Designing an antibody Fv against Immunity protein 22

How does an antibody grip a surface where carboxylates lie among aromatic rings? Charged groups need partners when they lose their water, while rings need close packing. That is the problem posed by this site on Immunity protein 22, from a polymorphic toxin system of Bacillaceae.

Our target: MNTNELRVWAEMHNIEKETIDGFWYYIKSFEEEEGEPFFEGNIDKDKLELTLNGVGLFIDAWSKDSYFQFGFDYVISYLPVIYKGQNLGTYKMFFKLDGEIFDDTFSPF

Our starting Fv: VH: QITLKESGPTLVKPTQTLTLTCTFSGFSLEYYHAGVSWIRQPPGKALEWLALIKFSTPFVNNPSLKSRLTVTKDTSKNQVVLTMTNMDPVDTATYYCARQGKIRQRAYWGQGTLVTVSS VL: DIQMTQSPSSLSTSVGDRVTITCRASQGIFNDLAWYQQKPGKAPKLLIYEASNLQSGVASRFSGSGSGTDFTFTISSLQPEDVATYFCQQYLFVPYTFGQGTKLEIK

Backbone model:
Amino acid sequence: MNTNELRVWAEMHNIEKETIDGFWYYIKSFEEEEGEPFFEGNIDKDKLELTLNGVGLFIDAWSKDSYFQFGFDYVISYLPVIYKGQNLGTYKMFFKLDGEIFDDTFSPF
Amino acid sequence: QITLKESGPTLVKPTQTLTLTCTFSGFSLEYYHAGVSWIRQPPGKALEWLALIKFSTPFVNNPSLKSRLTVTKDTSKNQVVLTMTNMDPVDTATYYCARQGKIRQRAYWGQGTLVTVSS
Amino acid sequence: DIQMTQSPSSLSTSVGDRVTITCRASQGIFNDLAWYQQKPGKAPKLLIYEASNLQSGVASRFSGSGSGTDFTFTISSLQPEDVATYFCQQYLFVPYTFGQGTKLEIK
Repeated sequence: MNTNELRVWAEMHNIEKETIDGFWYYIKSFEEEEGEPFFEGNIDKDKLELTLNGVGLFIDAWSKDSYFQFGFDYVISYLPVIYKGQNLGTYKMFFKLDGEIFDDTFSPF
Repeated sequence: QITLKESGPTLVKPTQTLTLTCTFSGFSLEYYHAGVSWIRQPPGKALEWLALIKFSTPFVNNPSLKSRLTVTKDTSKNQVVLTMTNMDPVDTATYYCARQGKIRQRAYWGQGTLVTVSS
Repeated sequence: DIQMTQSPSSLSTSVGDRVTITCRASQGIFNDLAWYQQKPGKAPKLLIYEASNLQSGVASRFSGSGSGTDFTFTISSLQPEDVATYFCQQYLFVPYTFGQGTKLEIK
């Protein structure tokens, strides 16, 4: 799959909307489960800027050895979380090649 | 408040199938970052990771036990079930379930249940 | 499988002393390493995640450092309640693996 095909794939599966929606649920569920804010400090969530930065196709277990995270190939989306010009980190969402969401994570800056 | 508790038999005979249930509260397996791990510890030995199950992925297991392990979930009951076939005395261990969570989340482990495999 | 080798396997020292435990991964794991404390008859307690980040509610005398293959866990001033076995764990690649443990005792 070339990058033009990956772009069409991402648009077909609504990757940007799913990633942004996923970010808000990720934050909300953390705060509900832990009873504390996800972002340190006094962050006004209404001022967060959320624009999809990139989409990557990942070949998991490149060789046949035991090095893998999930055991299948996947697409990962990258959503930088910007607050007043500062990068707070990147939210990532993981998609099976059929478009099914199967994981997400947040990498602090 | 998040809690997990393991339940099931404490004594199993060789060749029998072990079934352990993890019952949890304070979180749900209805979203993809939520998961439950199974870990065991033989008496006096290191911890051994057995499996992880998440909302929308098939469970992932320790390859050395692949053919013997099955993990299923019942999200409506907040339960995860470990099934391990063909038990052997070397499988005697304390079995734990633990929440697999988001970055910076507190670790939550069950108290563990000792399973002894002997005739 | 990624082997996690801890050193030392046991350690006996005095209250107030600095304690250092090392963990070596057989392959690079970036910073996907955790440190656990386990007391007899209890489940492990997470102290450090991502090699150096202190878990919420954990005393500030505990710290971790390192990346790649070589990691260090430190207790700056040993307290009586720190008597336990300590484990490192990698969680980058399946199967996730633990070190064999370091038993810490007070002289």

Every structure and change in binding here is a computer prediction, not a measurement. Numbering runs sequentially along each chain. Binder residues carry the label VH or VL, and unlabelled residues belong to the target.

Candidate 1. The likely effect of VH F55R is that predicted binding gets much stronger. In CDR-H2, the phenylalanine has no stable contact, and arginine only grazes Tyr25. Next door, VH Ser56 gains a hydrogen bond to Glu100 and packing against Phe102, though hydrogen bonds disappear elsewhere. Direct contact explains little, but positive charge may suit this acidic surface. We keep the substitution.

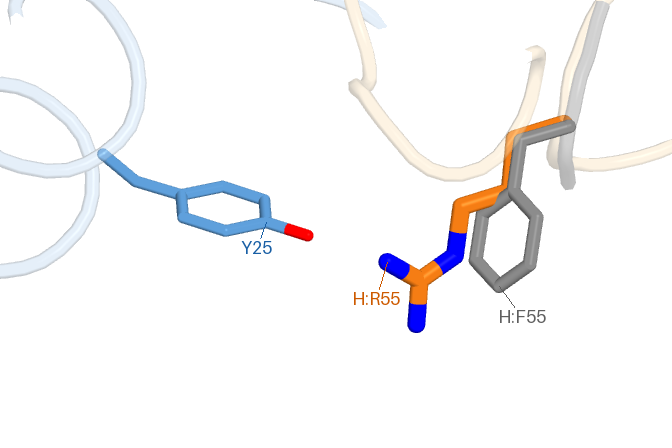
VH F55R is shown near Tyr25, with the old side chain gray, the new one orange and the target blue. The close-ups each come from a single predicted structure, whose polar contacts are dashed; the text counts only contacts that most of the models share.

Candidate 2. Under VH S56N, the modelled interface becomes much weaker than in the best design so far. Asparagine still touches Phe102 and adds backbone-mediated hydrogen bonds with Lys96 and Ile101, but loses serine's bond to Glu100. The small hydroxyl may simply fit better.

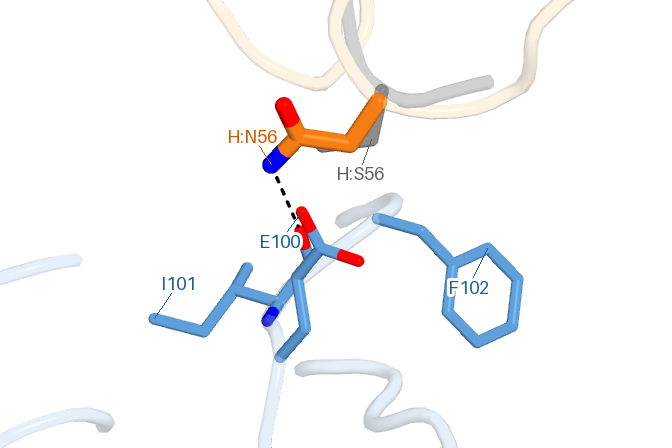
VH S56N is shown with Glu100, Ile101 and Phe102.

Candidate 3. With VH S56K installed, the Fv is predicted to be a far inferior binder. Lysine lies against Glu100 without forming a salt bridge, and serine's hydrogen bond and Phe102 contact both go. As with asparagine, size may be the problem.

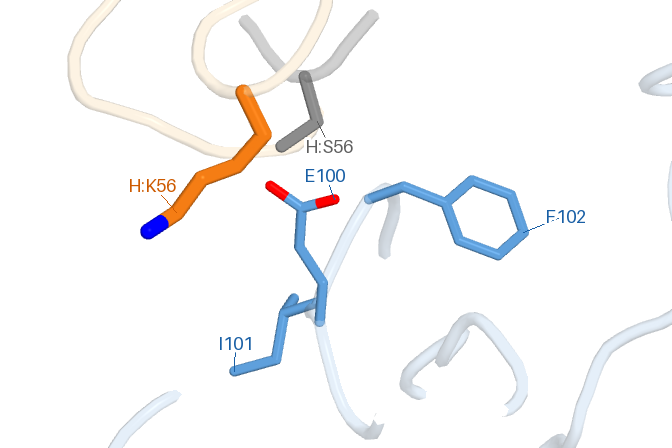
VH S56K appears beside Glu100, Ile101 and Phe102.

Candidate 4. Once VH Y31S is introduced, we expect a weaker binder. This CDR-H1 tyrosine rests against Tyr25 and Ser29 on a target helix and hydrogen-bonds to Glu32. Serine keeps only the Tyr25 contact, apparently too short to reach the rest.

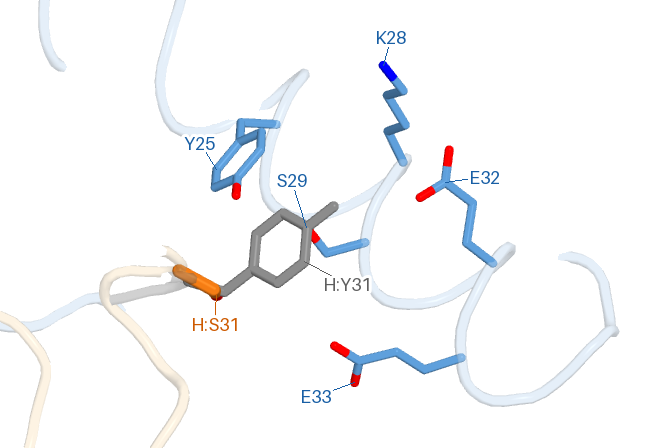
VH Y31S is drawn with Tyr25, Lys28, Ser29, Glu32 and Glu33.

Candidate 5. Here's what VH's partner chain shows with VL F93E: it sharply lowers predicted affinity. In CDR-L3, the phenylalanine nestles against Tyr67, Phe68 and Gln69, whereas glutamate merely brushes Gln69. We probably pay both for lost aromatic packing and for bringing negative charge to an acidic target.

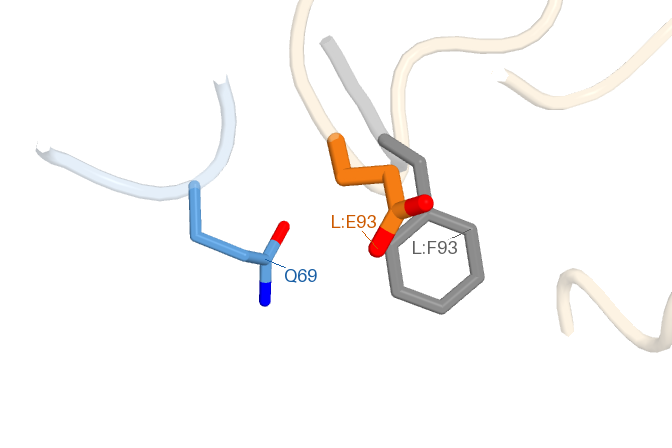
VL F93E is shown near Gln69, with the old binder overlaid on the new pose.

Candidate 6. Incorporating VH F27Y is expected to reduce affinity greatly. The CDR-H1 phenylalanine leans against Glu33. Tyrosine adds only a hydroxyl, yet no reliable bound arrangement emerges, so contacts cannot tell us why.

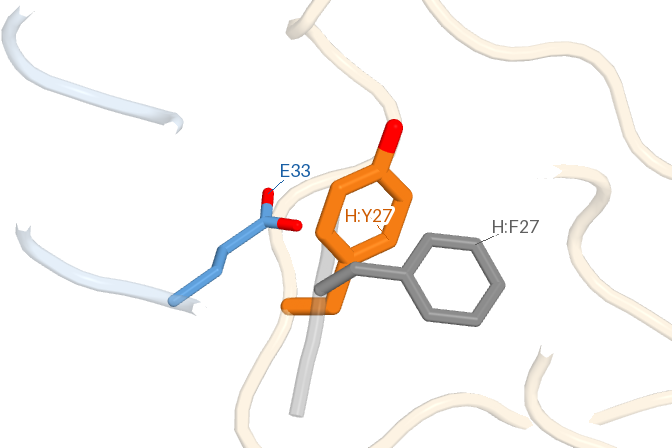
VH F27Y is drawn with Glu33.

Candidate 7. The likely effect of VH F27N is much weaker computed binding. A small polar amide replaces the ring beside Glu33, and again the binder's placement is uncertain. Perhaps phenylalanine helps shape the loop, but that is conjecture.

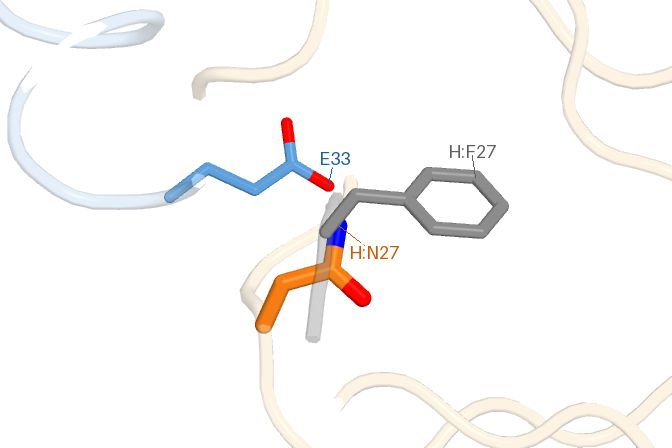
VH F27N is drawn with Glu33.

Candidate 8. Under VH Q105N, the predicted interface becomes weaker. From CDR-H3, glutamine touches Phe30 and hydrogen-bonds to Glu33. Asparagine offers the same amide, one methylene shorter, and holds neither contact, which suggests that reach matters.

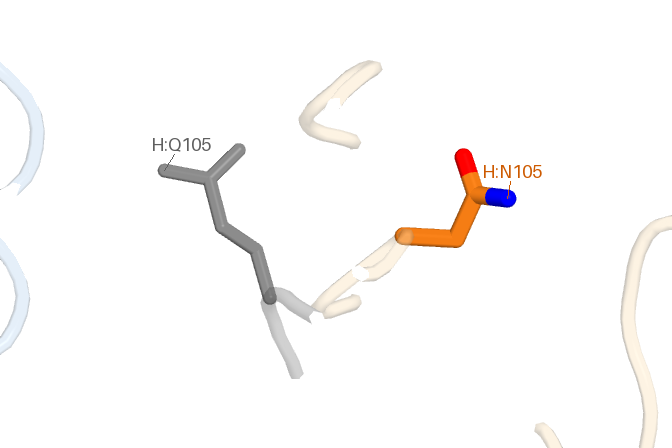
VH Q105N is shown with the old binder overlaid on the new pose and no target residue close enough to draw.

Candidate 9. With VL Y96L installed, the Fv is modelled as a far inferior binder. This CDR-L3 tyrosine only skims Gln69, and leucine makes no lasting contact. So small a loss hardly explains the result. However, VL Phe93 also leaves Phe68, so the tyrosine may support its own loop.

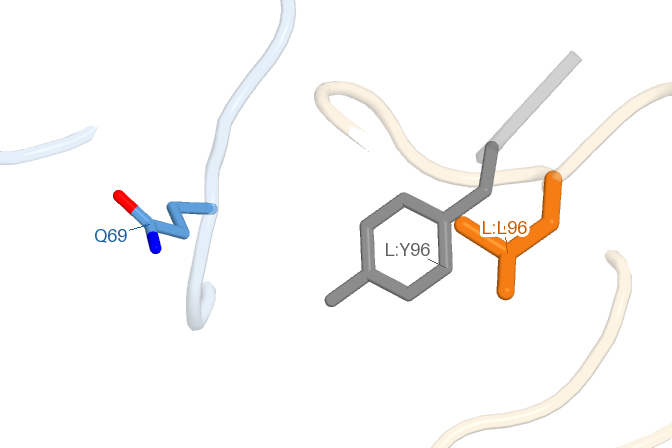
VL Y96L appears with Gln69.

Candidate 10. Once VL Y96F is introduced, the Fv becomes a weaker binder in the prediction. The faint Gln69 contact goes again, as does the packing of VH Ser56 against Phe102. The penalty is smaller than with leucine, suggesting that ring and hydroxyl both contribute, perhaps indirectly.

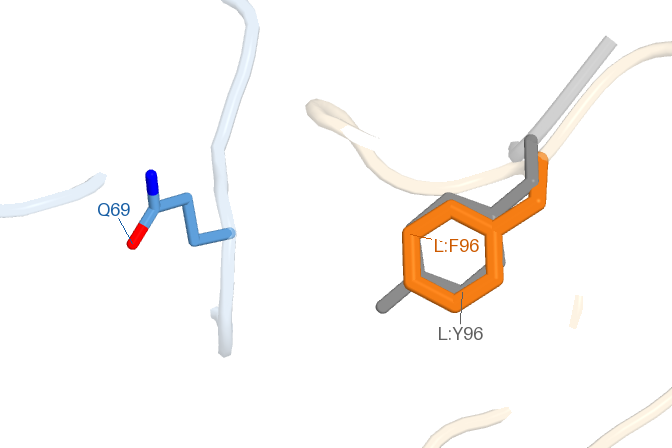
VL Y96F appears with Gln69.

Candidate 11. Here's what VH F27R does: it greatly lowers computed affinity. Where phenylalanine just touches Glu33, arginine forms salt bridges with Glu32 and Glu33 and a hydrogen bond to Ser29. But VH Tyr31 loses its Glu32 bond, and VH Tyr32 leaves Met93 and Asp103. Like the other replacements here, arginine may unsettle CDR-H1.

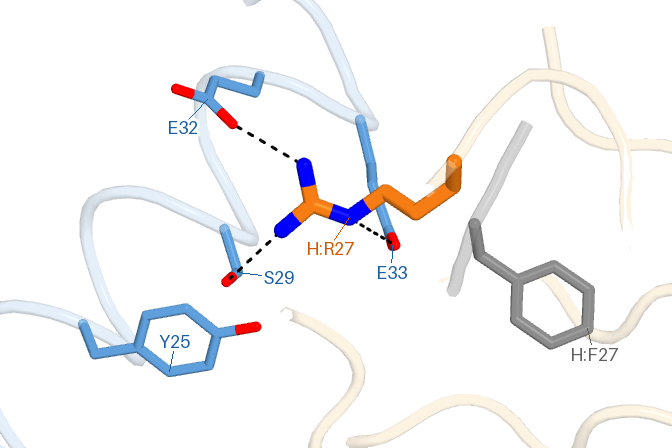
VH F27R is shown among Tyr25, Ser29, Glu32 and Glu33.

Candidate 12. Incorporating VH I103S is predicted to boost affinity. This CDR-H3 position trades packing against Pro108 for a hydrogen bond to the backbone of Phe106. A small polar group plausibly suits that strand's available backbone. Meanwhile, Glu33 gains contacts with VH Ile2, VH Tyr31 and VH His33, but loses its bond to VH Gln105. We carry this forward with VH F55R as the best design so far.

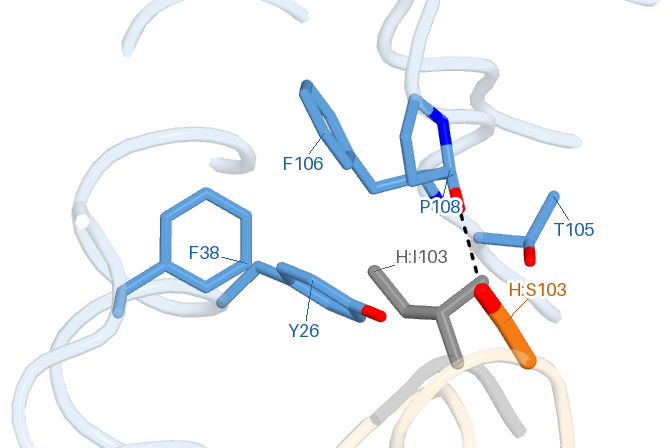
VH I103S is drawn with Tyr26, Phe38, Thr105, Phe106 and Pro108.

Candidate 13. The likely effect of VH Y32W is that modelled binding gets weaker. The CDR-H1 tyrosine sits among Tyr25, Met93, Ile101, Asp103 and Asp104. Tryptophan loses Met93 and Asp104, so the larger ring seems a poorer match for this surface.

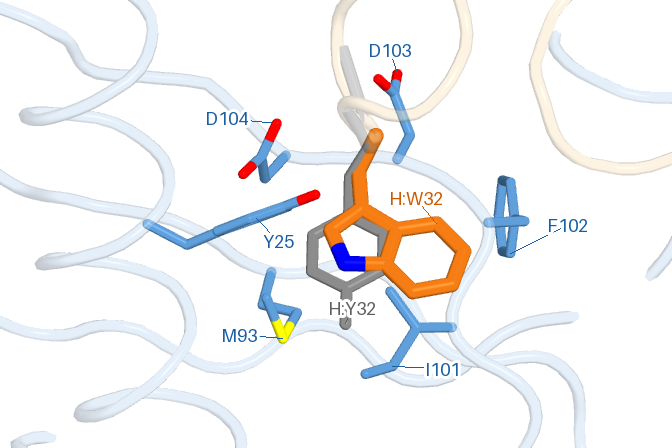
VH Y32W is shown among Tyr25, Met93, Ile101, Phe102, Asp103 and Asp104.

Candidate 14. Under VH R106Y, the interface is expected to weaken. This CDR-H3 arginine forms salt bridges with Glu34 and Glu36, plus a backbone hydrogen bond to Glu34. Tyrosine maintains none of them, presumably because a neutral ring cannot replace that charge pairing.

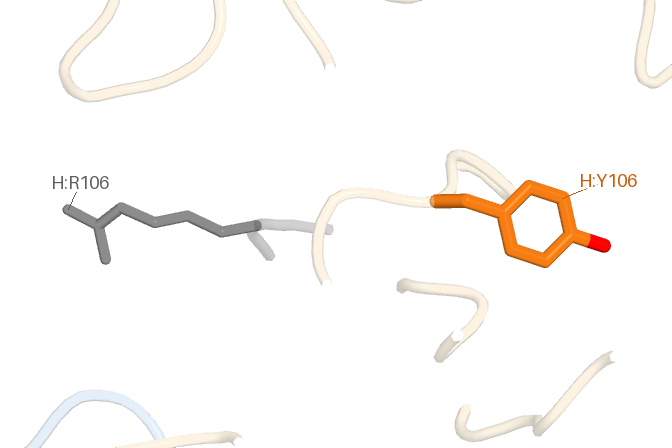
VH R106Y is shown with the old binder overlaid on the new pose and no target residue within drawing range.

Candidate 15. With VH R104Y installed, we predict an inferior binder. Also in CDR-H3, this arginine lies against Phe30, Phe38 and Pro108 and hydrogen-bonds to the Phe38 backbone. Tyrosine finds no stable contact despite the aromatic surroundings. A long, flexible donor seems to fit better.

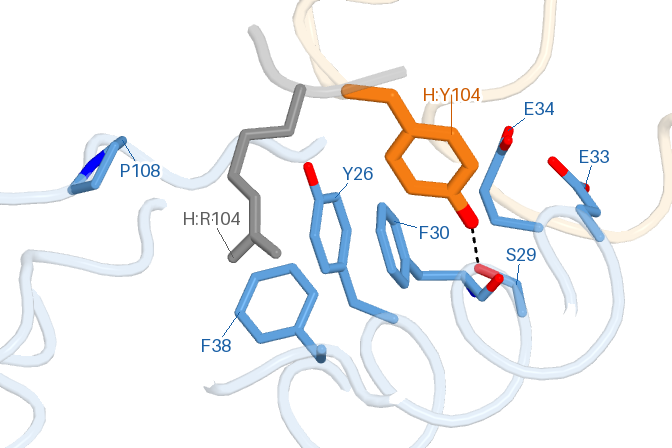
VH R104Y appears with target residues including Phe30, Phe38 and Pro108.

Candidate 16. Once VL V94Y is introduced, computed binding becomes weaker. In CDR-L3, both residues touch Phe68 and share a main-chain hydrogen bond with it. Tyrosine adds a Gln69 contact, while VL Ile2 loses Tyr67. That exchange does not clearly explain the decline.

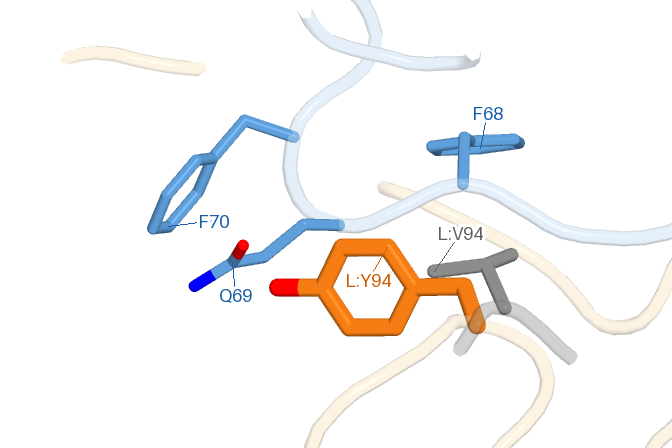
VL V94Y is drawn with Phe68, Gln69 and Phe70.

Candidate 17. Here's what VH Y31L does: it lowers predicted affinity steeply. Leucine preserves packing against Tyr25 and Ser29, but gives up the Glu33 contact and the Glu32 hydrogen bond. Serine also lacks that bond, suggesting this position needs a ring that delivers a hydroxyl.

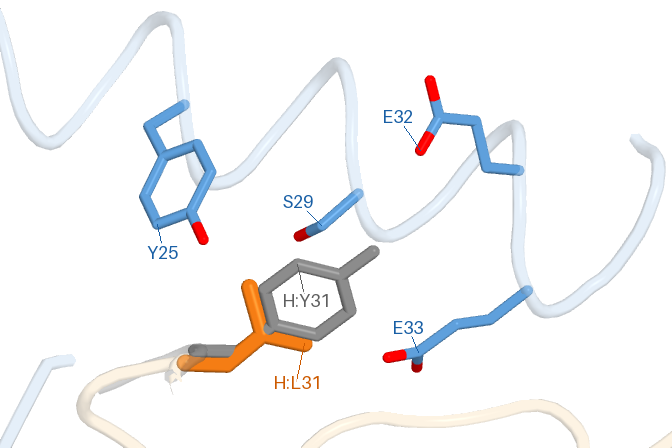
VH Y31L is shown beside Tyr25, Ser29, Glu32 and Glu33.

Candidate 18. Incorporating VH H33Y is expected to reduce affinity. In CDR-H1, tyrosine retains histidine's contacts with Tyr26, Glu33 and Asp104 and adds a hydrogen bond to Ser29. However, VH Lys102 loses its Asp103 salt bridge and its bond to the Asp104 backbone. The bigger ring may displace that lysine.

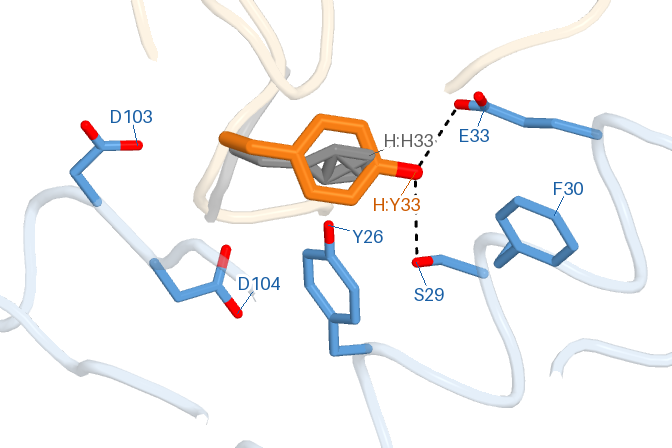
VH H33Y appears among Tyr26, Ser29, Phe30, Glu33, Asp103 and Asp104.

Our best design overall is candidate 12, combining VH F55R and VH I103S, and it is predicted to bind much more strongly than the starting Fv.

Its sequence: VH: QITLKESGPTLVKPTQTLTLTCTFSGFSLEYYHAGVSWIRQPPGKALEWLALIKRSTPFVNNPSLKSRLTVTKDTSKNQVVLTMTNMDPVDTATYYCARQGKSRQRAYWGQGTLVTVSS VL: DIQMTQSPSSLSTSVGDRVTITCRASQGIFNDLAWYQQKPGKAPKLLIYEASNLQSGVASRFSGSGSGTDFTFTISSLQPEDVATYFCQQYLFVPYTFGQGTKLEIK

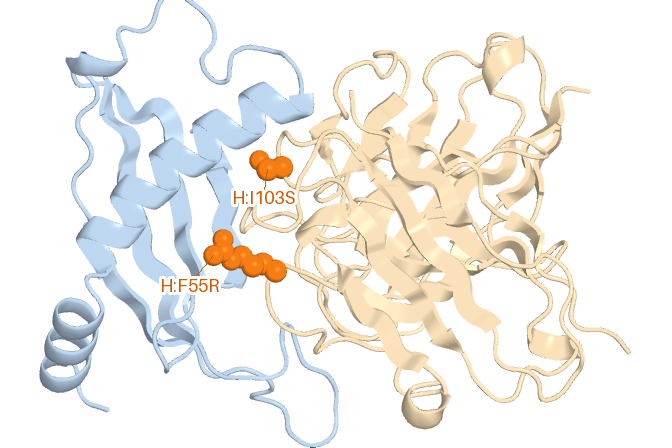
The final complex shows the target in pale blue and the binder in pale orange, with the side chains from VH F55R and VH I103S as orange spheres.

So what does this target want? In CDR-H1, the predictions favor VH Phe27, VH Tyr31 and VH His33 against the helix, with VH Tyr32 spanning helix and strands. They favor positive charge by the carboxylates, notably VH Arg106, while VH Arg55 helps with little direct contact. They prefer small hydroxyls at VH Ser56 and VH Ser103, and long polar side chains at VH Arg104 and VH Gln105. Around the target's Tyr67 to Gln69 loop, they favor aromatic VL Phe93 and VL Tyr96 with compact VL Val94.

They discourage removing these rings, enlarging snugly fitting side chains, shortening those that must reach, and swapping the arginines at VH 104 or 106 for tyrosine. Above all, they favor preserving the existing network, since a new contact can come at the expense of those around it.